# Reshaping a minibinder for a bacterial short subunit dehydrogenase

Target sequence: MPTIAIVGAGPRLGLSIAKVFGRNGFSVALVARTQDKLDRLAVELGESGIDAAGFAADIMDRPPLIAAFTGIKERFGTIDVLEFSPAPHNPVPGITMTGPPPPPPSAPGC

Starting binder, 64 residues: SLRRRLFILRFEEDEDGGVARVLRYEVDEDGELLVEPLEFKSVEAVAPFVASRKAQIAAEEARQ

The predicted pose of the binder on its target:
Amino acid sequence: MPTIAIVGAGPRLGLSIAKVFGRNGFSVALVARTQDKLDRLAVELGESGIDAAGFAADIMDRPPLIAAFTGIKERFGTIDVLEFSPAPHNPVPGITMTGPPPPPPSAPGC
Amino acid sequence: SLRRRLFILRFEEDEDGGVARVLRYEVDEDGELLVEPLEFKSVEAVAPFVASRKAQIAAEEARQ
Repeated sequence: MPTIAIVGAGPRLGLSIAKVFGRNGFSVALVARTQDKLDRLAVELGESGIDAAGFAADIMDRPPLIAAFTGIKERFGTIDVLEFSPAPHNPVPGITMTGPPPPPPSAPGC
Repeated sequence: SLRRRLFILRFEEDEDGGVARVLRYEVDEDGELLVEPLEFKSVEAVAPFVASRKAQIAAEEARQ
């Protein structure tokens, strides 16, 4: 089953992305700092029949974020698409200055 | 290593909290960009990619 991880998931943009992927049979992993936001998004996605779960992490801090991605792979088996939008909680310009953010995790911390 | 393709979507918001654009990056497991980034103009424009990626994953799994 394919899986999208949505990092910085908000109730507007992240939900729209999750619905597009979920309607196409993707599982949806949601990553944000605030478990209450994750729970609300997961409930709304579940009402639409989408398999979603939240993984709380501080997206400003790479080790907790990497640990969240490890948990996603344990829960859903893979991460096939990553959505990364740091702008909602960190007003970094959101423009890709040089390329993608560092990838999640095939490289477990050791 | 192996070509375990990861696609990264970066959604850029406009002033109203809607989507100004979506950038898609195709990277390997080390984060190296494999192709030029692609731009979508809306979330809805991403849907053909989602359908195509699902089909590609299913085909890869069926190869054994």

The binder's first strand pairs backbone to backbone with the dehydrogenase's Leu82 and Phe84, laying binder Leu9 against the target's Phe21 and Val81. The binder's helix runs past the target's Asn24 and Phe26.

All structures and outcomes here are computed predictions, untested by experiment. Substitutions are always in the binder, and each mutant is compared with the parent sequence, the best design so far.

## Ile8Glu, Glu13Arg, Leu23His, Phe49Tyr

With glutamate in place of Ile8, arginine in place of Glu13, histidine in place of Leu23 and tyrosine in place of Phe49, is predicted binding stronger or weaker?

Neither; it is comparable, so the parent stays. Strand residue Ile8 rests against the target's Leu82 and Pro101, whereas charged glutamate only grazes Leu82 and Phe84. Arg13 keeps the contact with target Leu13, and His23 and Tyr49 hold none. The binder repositions, losing helix contacts but gaining a backbone hydrogen bond from Phe7 to target Asp80, which may compensate.

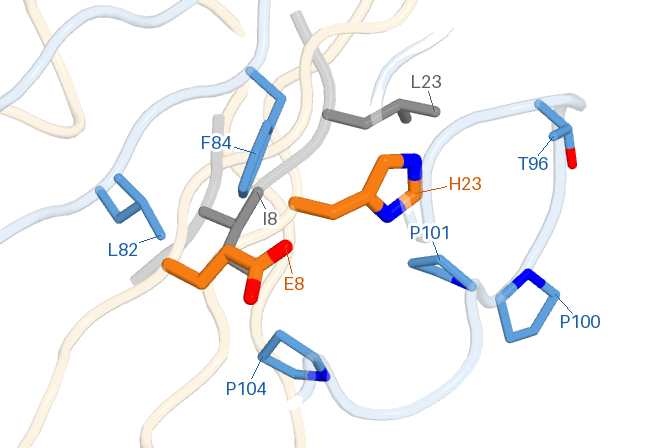
Glu8 and His23 are shown with target residues including Leu82, Phe84 and Pro101, with old side chains gray, new ones orange and the target blue. Each close-up shows one of several predicted models, with close polar atoms joined by dashes; only those that persist from model to model count as bonds in the text.

## Glu13Leu, Glu29Ala

Is leucine in place of Glu13, with alanine in place of Glu29, beneficial, detrimental or neutral?

The prediction is neutral, and neither is kept. Despite being hydrophobic, the new leucine only brushes the target's Leu13, Pro86 and Pro88. In a binder loop, alanine gives up a faint contact with target Pro103, apparently at little cost.

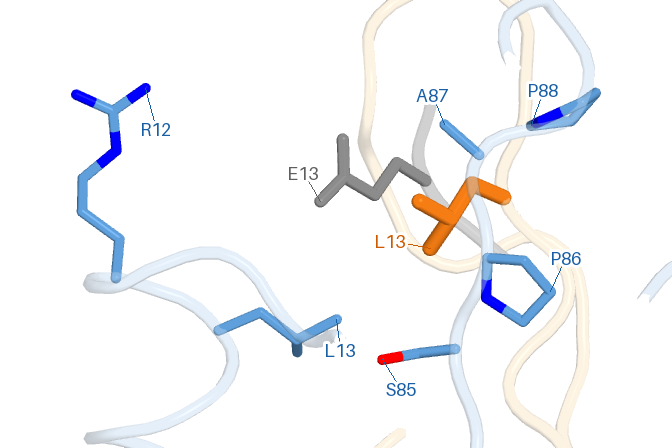
Leucine in place of Glu13 is shown with target Leu13, Pro86 and Pro88.

## Arg10Leu, Val50Thr

Does leucine in place of Arg10, with threonine in place of Val50, sacrifice binding strength?

No, predicted strength is preserved, and the parent stands. On the first strand, leucine settles against the target's Phe84 and Pro86, which arginine only skims. In the helix, threonine's hydroxyl hydrogen-bonds to target Asn24, but valine's contact with target Phe26 disappears. These gains and losses may cancel.

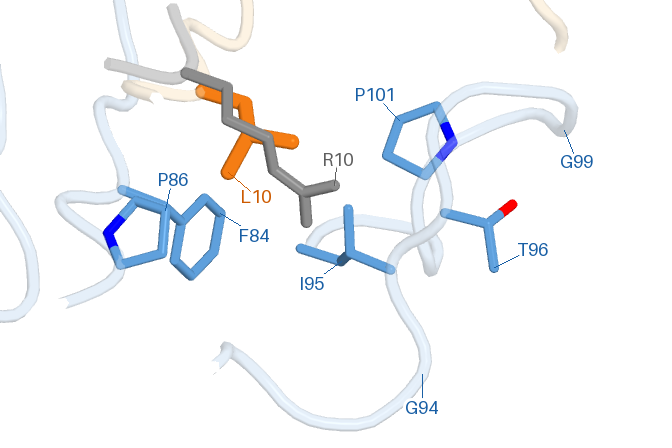
Leucine in place of Arg10 is shown with target Phe84 and Pro86.

## Lys54Pro, Glu61Val

Does proline in place of Lys54, with valine in place of Glu61, improve affinity?

No, predicted affinity is poorer, and both are dropped. Lys54 hydrogen-bonds to the backbone of target Asn24, while Glu61 hardly reaches the target. The mutant cannot be placed reliably, so its contacts are unknown. Proline lacks the backbone hydrogen a helix needs, making it a plausible but unproven cause.

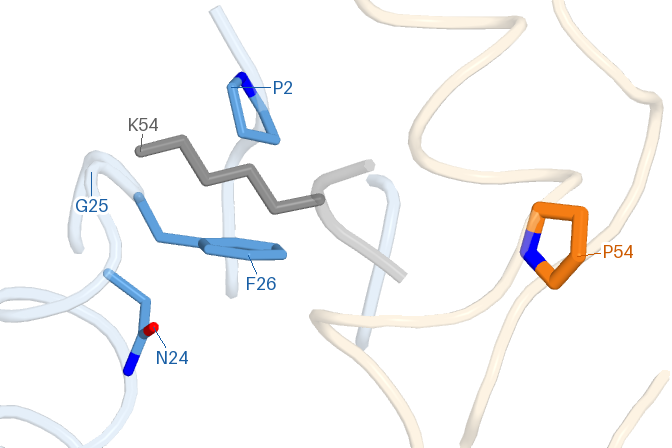
Pro54 is superposed on the parent's pose, with target Asn24 and Phe26.

## Glu12Val, Ala51Tyr

With valine in place of Glu12 and tyrosine in place of Ala51, is the mutant better, worse or tied?

It is predicted to be worse and is discarded. Strand residue Glu12 has no lasting target contact, and helix residue Ala51 lightly touches target Asn24. This mutant also lacks a dependable pose. A large ring might crowd the helix against the target, but either substitution could be responsible.

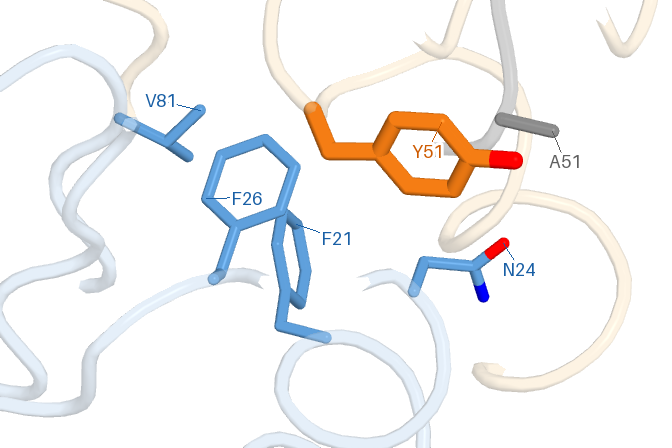
Tyr51 is superposed on the parent's pose, with target Phe21, Asn24 and Phe26.

## Leu23Thr, Asp30His, Glu32Arg, Lys54Arg

Would threonine in place of Leu23, histidine in place of Asp30, arginine in place of Glu32 and arginine in place of Lys54 strengthen or weaken binding?

Predicted binding is stronger, and all four enter the parent sequence. Only position 54 engages the target, where arginine trades lysine's hydrogen bond to Asn24 for a salt bridge with Asp80. As the binder resettles, its Phe7 backbone also bonds to Asp80, and its Val43 meets the target's hydrophobic Ile17 and Val20. A few other contacts lapse, and no single substitution can take the credit.

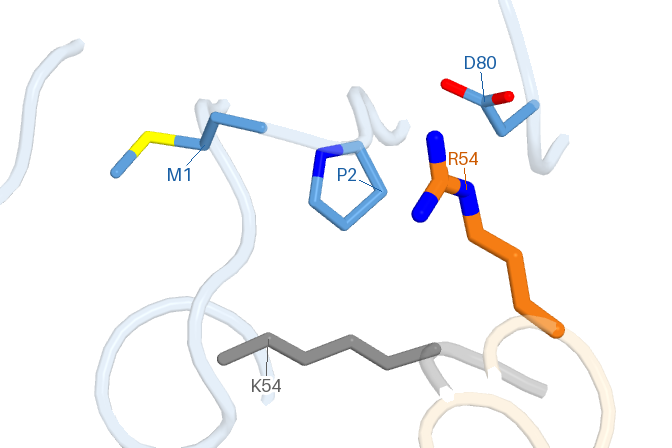
Arginine in place of Lys54 is shown with target Pro2 and Asp80, with the old binder overlaid on the new pose.

## Tyr25Gln, Gly31Phe

Is glutamine in place of Tyr25, with phenylalanine in place of Gly31, beneficial, detrimental or neutral?

It is strongly detrimental in the prediction, so both are rejected. Neither original residue holds the target in this parent, and the mutant's placement is uncertain. The damage may be internal, since glycine permits loop shapes that phenylalanine resists and tyrosine can support a sheet.

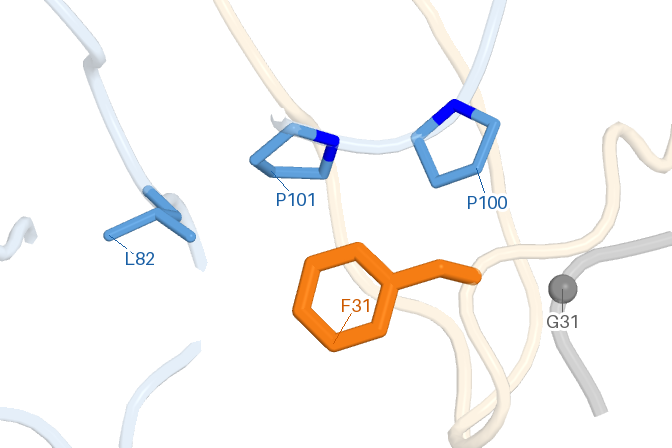
Phenylalanine in place of Gly31 is shown with target Leu82, Pro100 and Pro101.

## Glu61Asp

Does aspartate in place of Glu61 sacrifice binding strength?

No, predicted strength improves greatly, and this mutant becomes the parent. Aspartate keeps the charge on a shorter side chain near the helix's end, and neither residue has a lasting target contact. The binder moves, bringing its Arg54 against target Phe26 while its Ala51 leaves that ring. The contacts do not explain so large a gain.

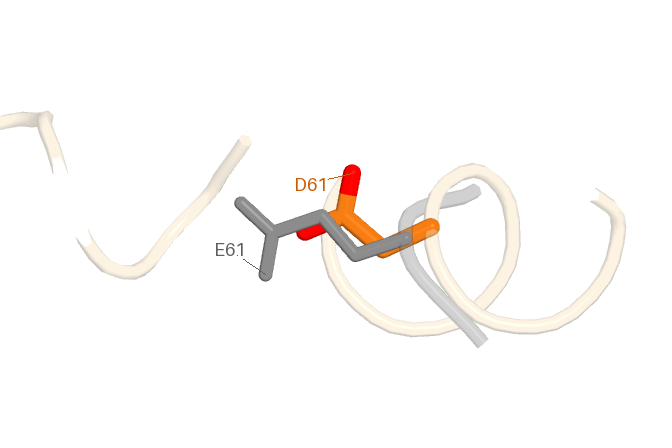
Aspartate in place of Glu61 is shown with the old binder overlaid on the new pose and no target residue near enough to draw.

## Glu12Phe, Glu29Leu

Does phenylalanine in place of Glu12, with leucine in place of Glu29, improve affinity?

No, predicted affinity is far poorer, and the parent is retained. The binder shifts, with Phe12 merely grazing target Pro88 and Leu29 exchanging a faint contact with target Cys110 for one with Pro104. Two charges thus give way to hydrophobic groups that seem to find little to bury against.

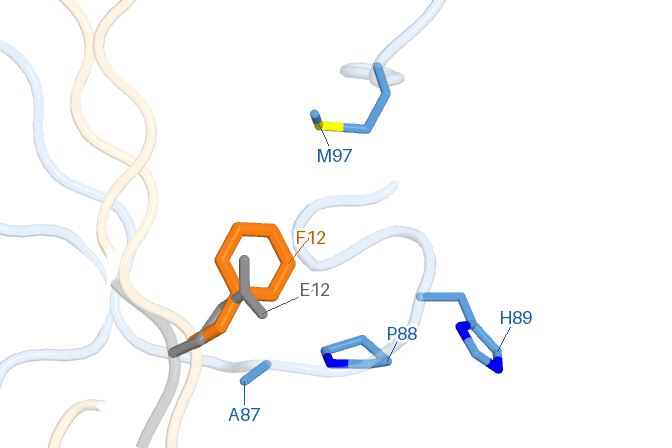
Phenylalanine in place of Glu12 is shown with target Pro88 and His89.

## Arg10Gln, Val27Ala, Leu33Met, Val43Ala

Is a mutant with glutamine in place of Arg10, alanine in place of Val27, methionine in place of Leu33 and alanine in place of Val43 better, worse or tied?

It is predicted to be far worse, and none is kept. Val43 covers the target's Ile17, Val20 and Phe21, while the smaller alanine reaches only Ser16. Binder Leu9 and Val46 also lose Phe21, suggesting that a hydrophobic cluster loosens. Position 10 moves from target Pro86 to Phe84, Met33 finds target Pro102, and position 27 remains out of contact.

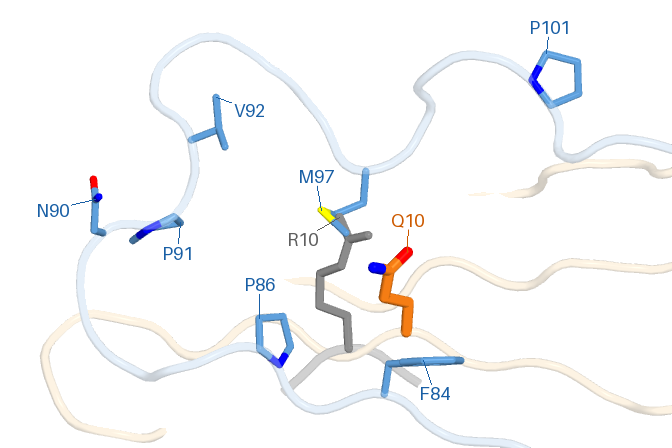
Glutamine in place of Arg10 is shown with target Phe84, Pro86 and Met97.

## Glu12Lys

Would lysine in place of Glu12 make a stronger or weaker binder?

The prediction is much weaker, so glutamate stays. Neither side chain holds the target, yet the binder moves and neighboring Phe11 loses its backbone hydrogen bond to target Phe84. Since the valine and phenylalanine mutants also fare poorly, albeit with other substitutions, Glu12 may indirectly support the strand pairing.

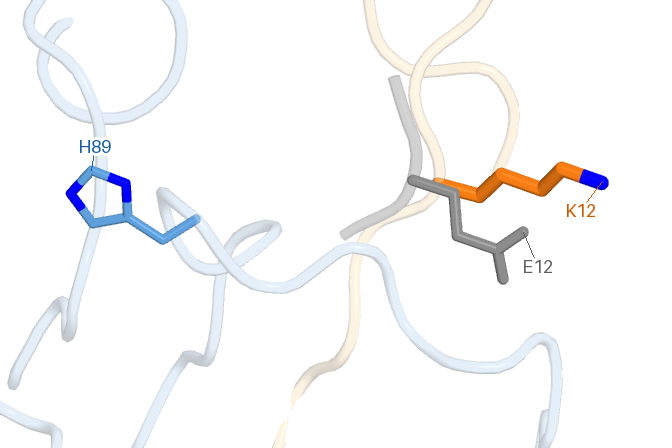
Lysine in place of Glu12 is shown with target His89.

## Glu29Val, Arg54Ile

Is valine in place of Glu29, with isoleucine in place of Arg54, beneficial, detrimental or neutral?

It is predicted to be beneficial, and both join the parent sequence. Isoleucine gives up the salt bridge with target Asp80 and nestles against Pro2 and Phe26, while binder Ala51 regains Phe26. Valine replaces a glancing contact with target Cys110 with a firmer one at Pro108. Nonpolar packing may outweigh the lost charge pair, though each substitution's share is unknown.

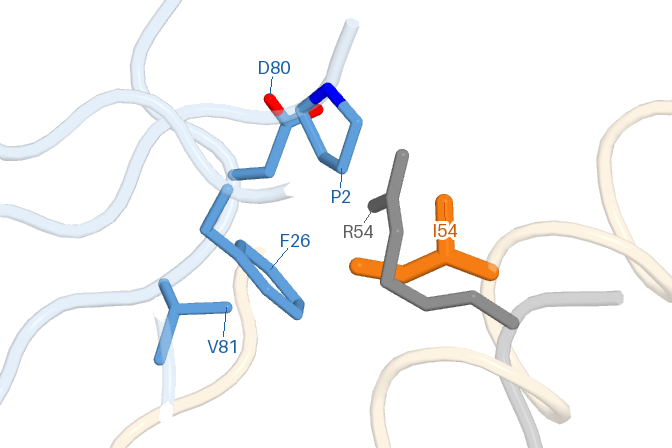
Isoleucine in place of Arg54 is shown with target Pro2, Phe26 and Asp80.

## Ala51Val

Does valine in place of Ala51 sacrifice binding strength?

Yes, predicted strength falls, so alanine remains. Valine keeps target Phe26 and adds Asn24, but binder Ala47 and Pro48 both lose Asn24. Extra bulk probably props the helix away, which would also fit the tyrosine mutant.

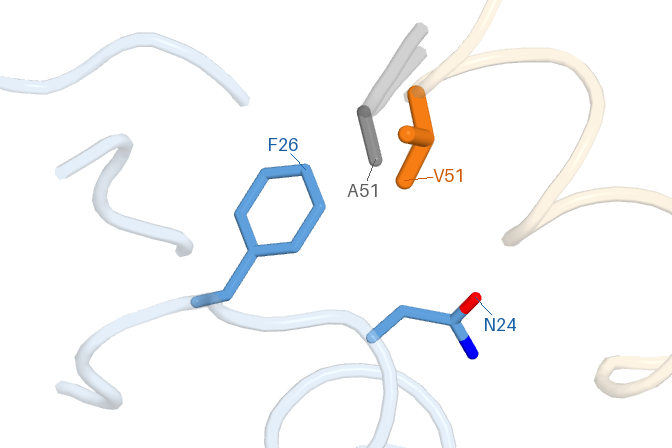
Valine in place of Ala51 is shown with target Asn24 and Phe26.

## Phe7Met, Arg10Phe, Glu13Ile, Pro48Lys

Do methionine in place of Phe7, phenylalanine in place of Arg10, isoleucine in place of Glu13 and lysine in place of Pro48 improve affinity?

No, predicted affinity is far poorer, and all are dropped. In this parent, Arg10 hydrogen-bonds to the backbone of target Thr96 and Met97; phenylalanine cannot, and lies against Phe84 and Ala87 instead. Met7 preserves the strand pairing but loses target Val81, Lys48 loosens from target Asn24, and Ile13 still meets target Leu13. Any of these losses could contribute.

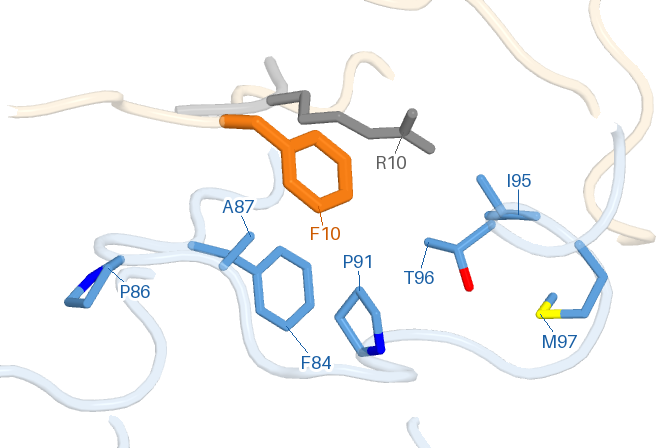
Phenylalanine in place of Arg10 is shown with target Phe84, Ala87, Thr96 and Met97.

## Glu13Leu, Ile54Arg

With leucine in place of Glu13 and arginine in place of Ile54, is the mutant better, worse or tied?

It is predicted to be far worse, leaving the parent unchanged. Arginine restores the salt bridge to target Asp80 but loses Pro2, while leucine keeps the contact with target Leu13. Leucine's earlier appearance in a neutral mutant points toward position 54, though the backgrounds differ.

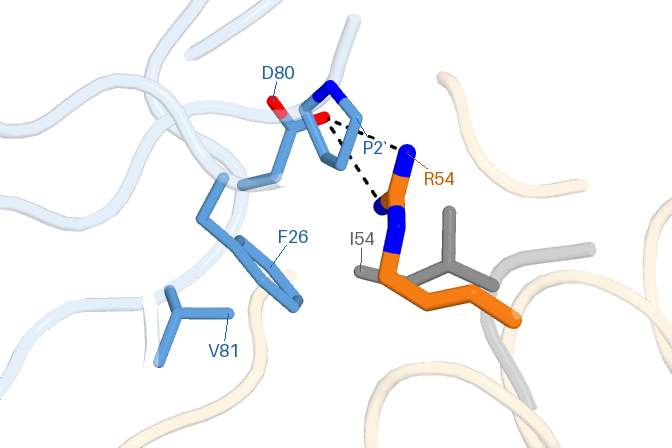
Arginine in place of Ile54 is shown with target Pro2, Phe26 and Asp80.

## Val43Thr, Ala45Gly

Would threonine in place of Val43, with glycine in place of Ala45, strengthen or weaken binding?

Predicted binding is much weaker, so neither is adopted. Threonine resembles valine in shape but swaps a methyl for a hydroxyl, and it loses the target's Ile17, Val20 and Phe21. That patch probably disfavors polar groups. Position 45 stays out of contact, although glycine could also destabilize the helix.

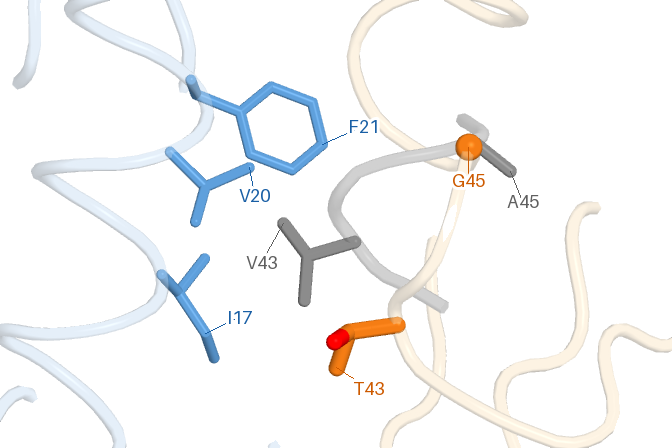
Thr43 and Gly45 are shown with target Ile17, Val20 and Phe21.

## The overall best design

The best design carries Thr23, Val29, His30, Arg32, Ile54 and Asp61. It is predicted to bind far better than the starting binder, with a confidently modelled interface.

Its sequence: SLRRRLFILRFEEDEDGGVARVTRYEVDVHGRLLVEPLEFKSVEAVAPFVASRIAQIAAEDARQ

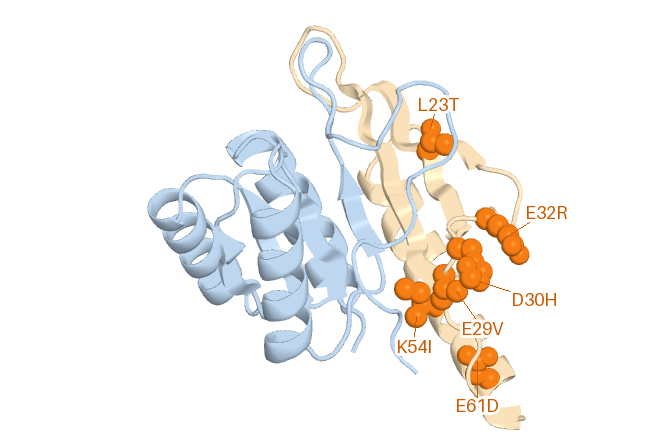
The final complex shows the target in pale blue, the binder in pale orange and side chains differing from the start as orange spheres.

## What this target wants

The predictions favor a binder strand whose positions 7, 9 and 11 pair with the backbone of target Asp80, Leu82 and Phe84. Hydrophobic Leu6, Phe7, Leu9 and Phe11 line this strand, and Arg10 offers hydrogen bonds to the adjoining target loop.

On the binder's helix, they favor nonpolar Val43 over the target's Ile17, Val20 and Phe21, small Ala51 beside target Phe26, and hydrophobic Ile54 against target Pro2 and Phe26. Binder Val29 adds a loop contact with target Pro108. Glu12 and Asp61 are favored too, despite lacking direct contacts.

They argue most clearly against lysine at binder position 12 and added bulk at 51. Evidence from combined substitutions also discourages a smaller or polar residue at 43, proline or a return to arginine at 54, and glycine at 45 or phenylalanine at 31.